# Exploring a minibinder against a MarR family regulator

The target is a MarR family transcriptional regulator from Paenibacillus.

Target sequence: MTSDRVMAEIVERYERATFLIERRLFSKVKDALPNDMTPEQLFIIRYLMRNELVTSSELADMLCVGRSTITSICNRLVDKGVIKRIPSQEDRRVLYLALTEAGYSECEVIERAIYDIIQPYLDRIGEQKGFEFIAVLEYVAEVLKYDVE

Starting binder: SEAIRRLKDSYPYHKRRYFRLRDEIEEELDNADEDESDEAKERRKSYLIQAILALIRMALSTALIVLLQ

Every structure and binding outcome here comes from computation, and none has been measured.

## Variant 1: Glu26Ala

Glu26, in the binder's first helix, forms a salt bridge with target Arg76. What happens when it is trimmed to alanine?

Prediction: Computed binding goes down sharply, and the binder cannot be placed reliably. The starting design may depend on that salt bridge, and it remains the running best.

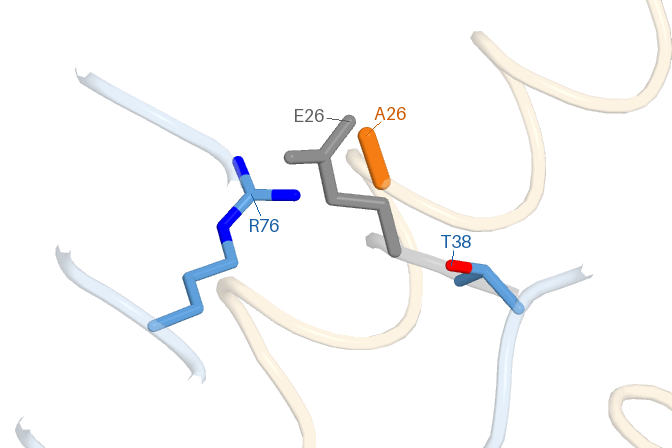
Glu26Ala near target Thr38 and Arg76, with the old side chain gray, the new one orange and target residues blue. These views use one predicted model apiece and draw its polar contacts as dashes; only those that persist from model to model count as bonds in the text.

## Variant 2: Lys45Ala

Lys45, in the binder's second helix, hydrogen-bonds to the backbone of target Asp31 and rests against Leu33 and Asn35. How does alanine compare?

Prediction: The substitution is expected to hurt badly and is dropped. No dependable complex emerges, perhaps because alanine lacks the reach and charge to engage this helix end and loop.

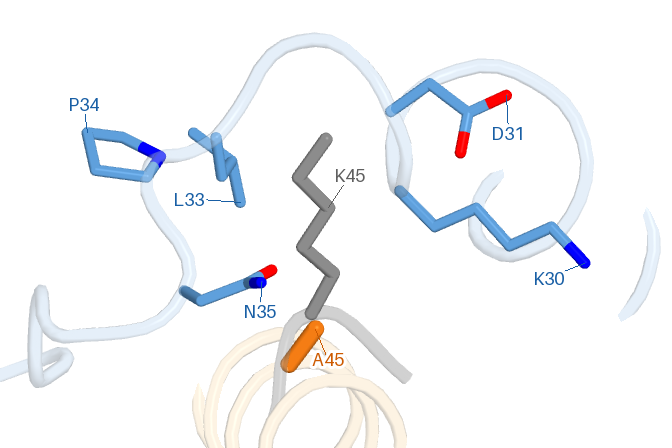
Lys45Ala with target residues Lys30, Asp31, Leu33, Pro34 and Asn35.

## Variant 3: Ile49Ala

Ile49, in the binder's second helix, touches target Phe26, Val29, Lys30 and Leu33. What does a smaller side chain do here?

Prediction: Ile49Ala is predicted to improve binding and joins the running best. Alanine still touches target Phe26 and Lys30. Binder Glu42 gains a salt bridge with target Lys30, and binder Lys45 settles against Lys30 and Asp31, though some contacts elsewhere disappear. Less bulk may let the helix seat more comfortably.

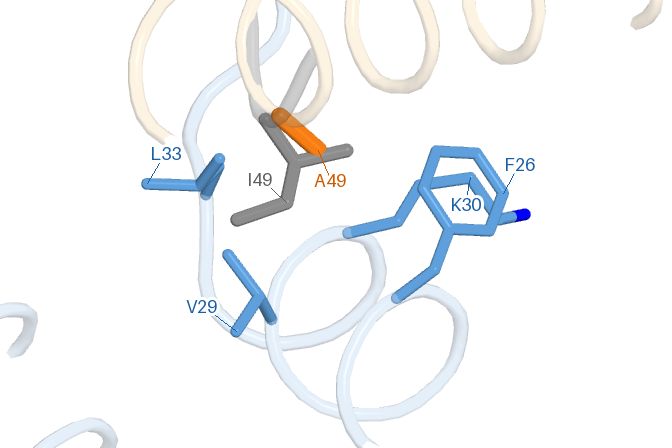
Ile49Ala with target Phe26, Val29, Lys30 and Leu33.

## Variant 4: Leu53Phe

One turn along, binder Leu53 lies against target Glu22 and Phe26. How does an aromatic ring fare?

Prediction: Computed binding goes up, and Leu53Phe is carried forward. The ring keeps both neighbors and also reaches target Leu25 and Val29, probably filling this largely hydrophobic patch more completely.

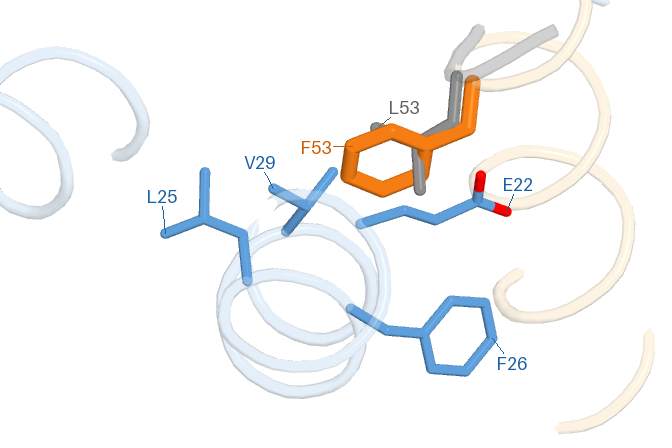
Leu53Phe with target Glu22, Leu25, Phe26 and Val29.

## Variant 5: Lys45Asp

Binder Lys45 now lies along target Lys30, Asp31, Leu33 and Asn35. What follows if it becomes short and acidic?

Prediction: This is computed to be strongly unfavorable, so lysine stays. The binder's placement becomes uncertain. Aspartate may repel target Asp31, but the similar result with alanine suggests that losing lysine's long, positive side chain is itself costly.

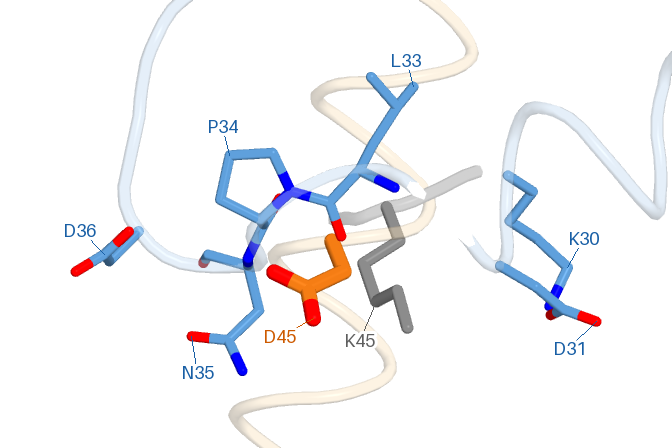
Lys45Asp laid onto the earlier design's pose, with target Lys30, Asp31 and Leu33 through Asp36.

## Variant 6: Ile4Ala

Ile4, near the binder's amino terminus, contacts target Met7. Does its size matter?

Prediction: Computed binding is about the same, and Ile4 is retained. Alanine only grazes Met7, suggesting that this contact contributes little.

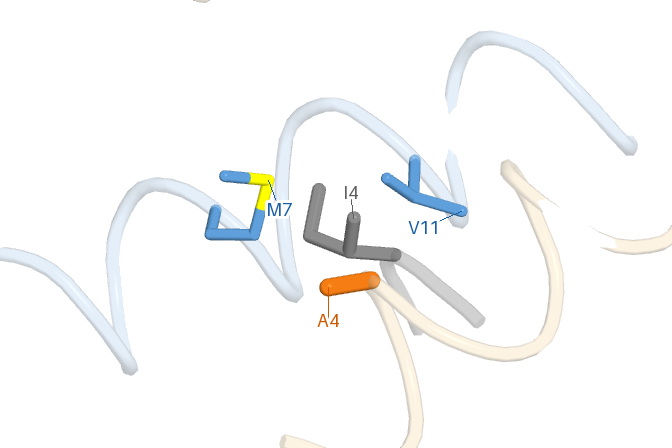
Ile4Ala with target Met7 and Val11.

## Variant 7: Ser10Gln and Pro12Asp

Neither Ser10 nor Pro12, in the binder's first helix, touches the target consistently. What comes of replacing them with glutamine and aspartate?

Prediction: The pair is expected to help, and both enter the running best. Gln10 meets target Glu15, while Asp12 finds no regular partner. Binder Arg6 takes over from Ala3 against target Val11, and binder Ser61 gains a hydrogen bond to target Tyr14. Glutamine's reach or a helix relieved of proline could be responsible, but neither substitution is tested alone.

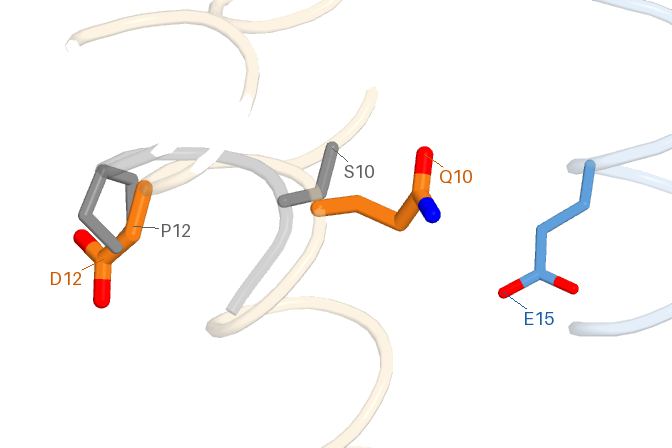
Ser10Gln and Pro12Asp with target Glu15.

## Variant 8: Leu48Ile and Leu60Asp

In the binder's second helix, Leu48 touches target Leu33, Pro34 and Pro39, while Leu60 touches target Tyr14. How do isoleucine and aspartate perform in their places?

Prediction: Together they are predicted to impair binding severely, and neither is kept. No trustworthy arrangement is found. Burying a charge beside Tyr14 is a plausible cause, although isoleucine's different branching could also contribute.

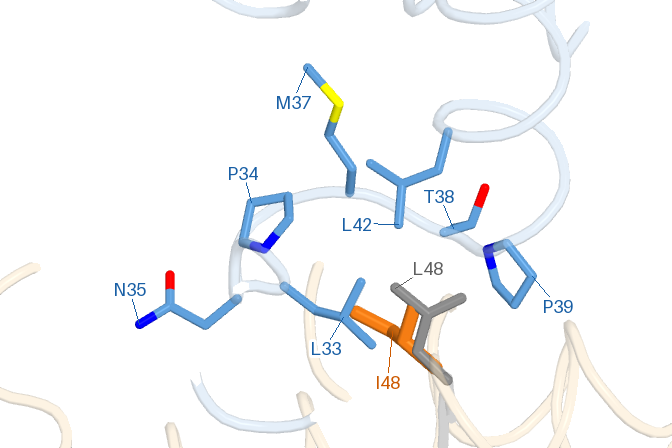
Leu48Ile with target residues including Leu33, Pro34, Pro39 and Leu42.

## Variant 9: Leu60Phe and Leu64Phe

Binder Leu60 and Leu64 both contact target Tyr14, and Leu64 also meets target Ile10. What if both become phenylalanine?

Prediction: Computed binding goes down, so the leucines stay. The rings preserve those contacts and Phe60 adds target Phe133, while binder Arg6 loses target Val11. Extra bulk may shift the fit, but the contacts do not single out either ring.

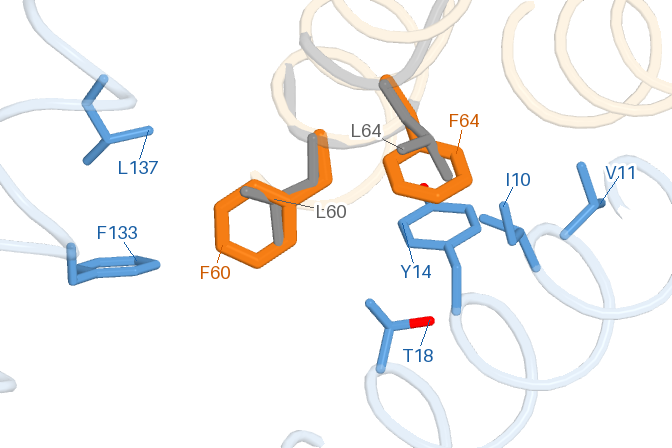
Leu60Phe and Leu64Phe with target residues including Ile10, Val11, Tyr14 and Phe133.

## Variant 10: Phe53Tyr

Binder Phe53 sits among target Glu22, Leu25, Phe26 and Val29. What difference does an added hydroxyl make?

Prediction: It is expected to hurt greatly, and Phe53 remains. Tyrosine hydrogen-bonds to the backbone of target Thr18 but leaves Leu25 and Val29. Binder Arg57 also loses its hydrogen bond to Thr18 and salt bridge with Glu22. Satisfying the hydroxyl appears to draw the ring off its hydrophobic patch, at a cost that polar gains elsewhere do not repay.

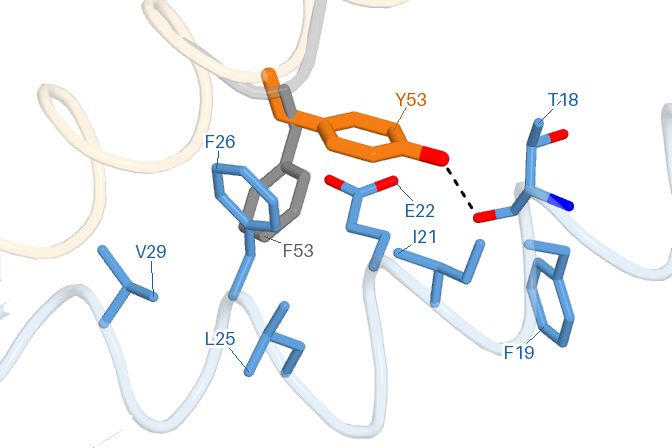
Phe53Tyr with target residues including Thr18, Glu22, Leu25, Phe26 and Val29.

## Variant 11: Gln50Met

Gln50, in the binder's second helix, leans on target Phe26. Does nonpolar methionine change anything?

Prediction: The substitution is computed to be roughly neutral and is not adopted. Methionine touches the same ring, apparently offering no advantage over glutamine.

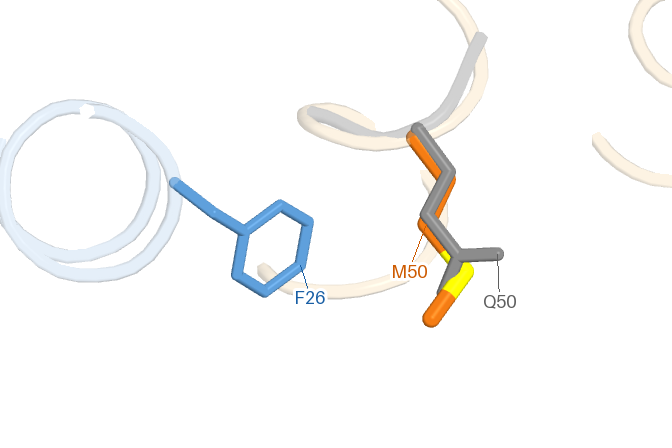
Gln50Met with target Phe26.

## Variant 12: Glu26Asp

In the running best, binder Glu26 no longer pairs with target Arg76 and sits near the like charge of target Glu40. What does shortening it to aspartate do?

Prediction: Computed binding holds about steady, and Glu26 stays. Aspartate just brushes target Thr38. Without the salt bridge, this position may matter less than in the starting design.

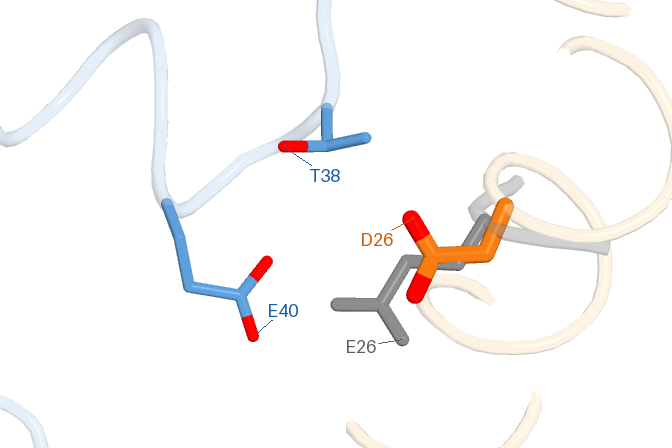
Glu26Asp with target Thr38 and Glu40.

## Variant 13: Ile25Phe

Ile25, in the binder's first helix, rests on target Thr38 and Pro39. How does phenylalanine suit this spot?

Prediction: Ile25Phe is computed to be unfavorable and is set aside. The ring leaves Pro39 and spreads along the target loop from Asn35 to Thr38. Despite gains nearby, binder Arg22 loses packing against target Pro39 and Glu40, and binder Leu29 loses target Met37. The ring may displace its neighbors.

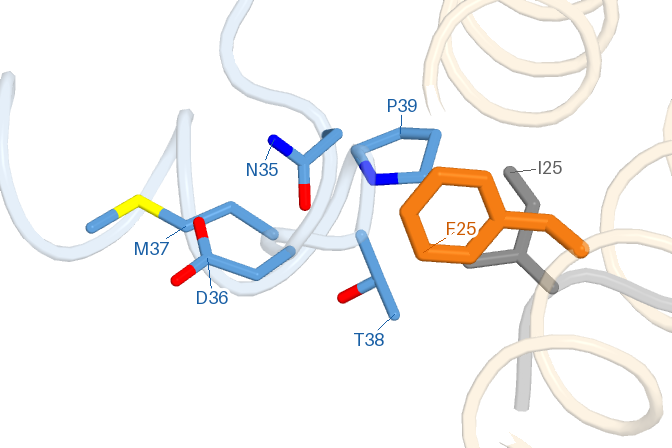
Ile25Phe with target Asn35 through Pro39.

## Variant 14: Glu26Arg

Binder Glu26 still lies near negatively charged target Glu40. What does reversing its charge accomplish?

Prediction: Little change in binding is expected, so the running best stands. Arginine forms a salt bridge with Glu40, but the cost of shedding water and ordering a flexible side chain may cancel the attraction.

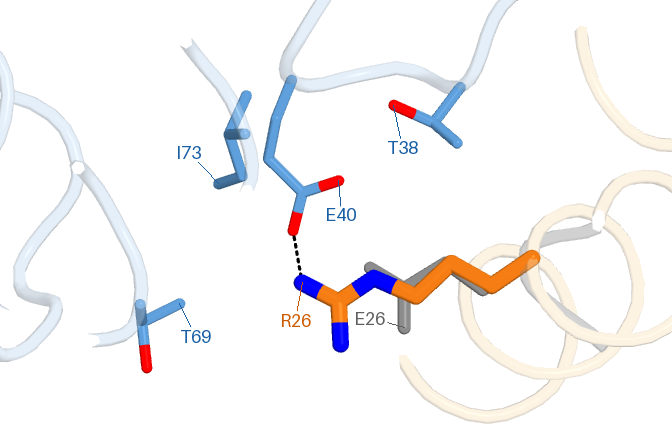
Glu26Arg with target Thr38, Glu40, Thr69 and Ile73.

## Variant 15: Phe53Leu

Binder Phe53 contacts target Glu22, Leu25, Phe26 and Val29. With Gln10 and Asp12 now in the binder, what happens on returning to leucine?

Prediction: The reversal is predicted to impair binding, and phenylalanine is kept. Leucine loses target Leu25 and Val29, although binder Ala49 picks up Val29. This supports the inference that the ring's reach matters.

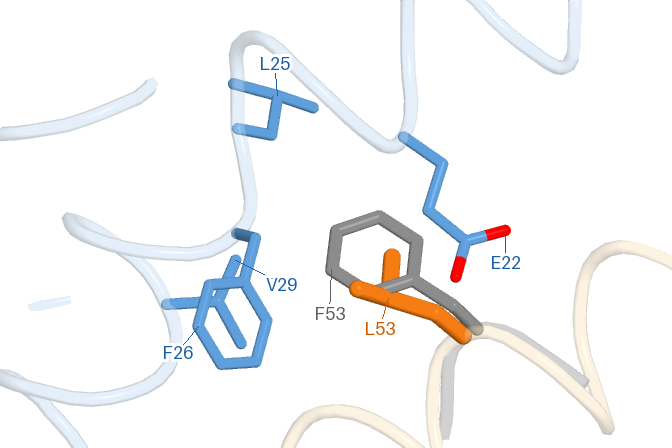
Phe53Leu with target Glu22, Leu25, Phe26 and Val29.

## Variant 16: Glu26Ile

What if binder Glu26, beside target Glu40, gives up its charge and becomes isoleucine?

Prediction: Computed binding hardly moves, and the substitution is not retained. Isoleucine makes only glancing contact with target Thr38, consistent with a position that now contributes little.

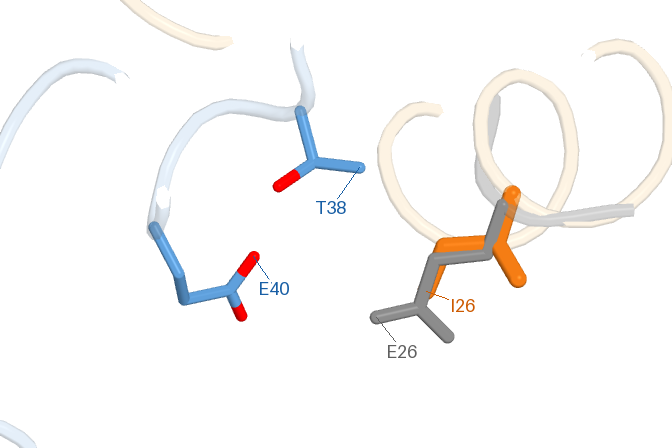
Glu26Ile with target Thr38 and Glu40.

## The resulting design

The overall best is variant 7, which carries Ser10Gln, Pro12Asp, Ile49Ala and Leu53Phe. Its predicted binding is far better than the starting design's, and its interface is modelled with confidence.

Final binder: SEAIRRLKDQYDYHKRRYFRLRDEIEEELDNADEDESDEAKERRKSYLAQAIFALIRMALSTALIVLLQ

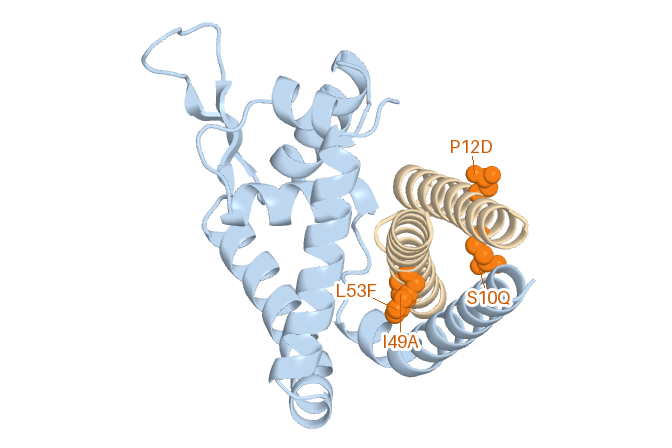
The final complex, with the target pale blue, the binder pale orange and side chains that differ from the start as orange spheres.

## What this target wants from a binder

Along the binder's second helix, the predictions favor long, positive Lys45 beside target Asp31, small Ala49 against target Phe26 and Lys30, and nonpolar, aromatic Phe53 reaching target Leu25 and Val29. Binder Arg57 supplies polar contacts to target Thr18 and Glu22, though it is never varied. Leucine is favored at binder positions 48, 60 and 64, on evidence from paired substitutions only.

In the binder's first helix, the predictions favor Ile25 against target Thr38 and Pro39, and Gln10 together with Asp12. Positions 4 and 50 tolerate the substitutions tried. Position 26 accepts acidic, basic or nonpolar side chains in the final design, although alanine is strongly disfavored in the starting one.

The predictions argue against a short or acidic residue at binder position 45, tyrosine or leucine at 53, a bulky ring at 25, rings at both 60 and 64, and aspartate at 60 combined with isoleucine at 48.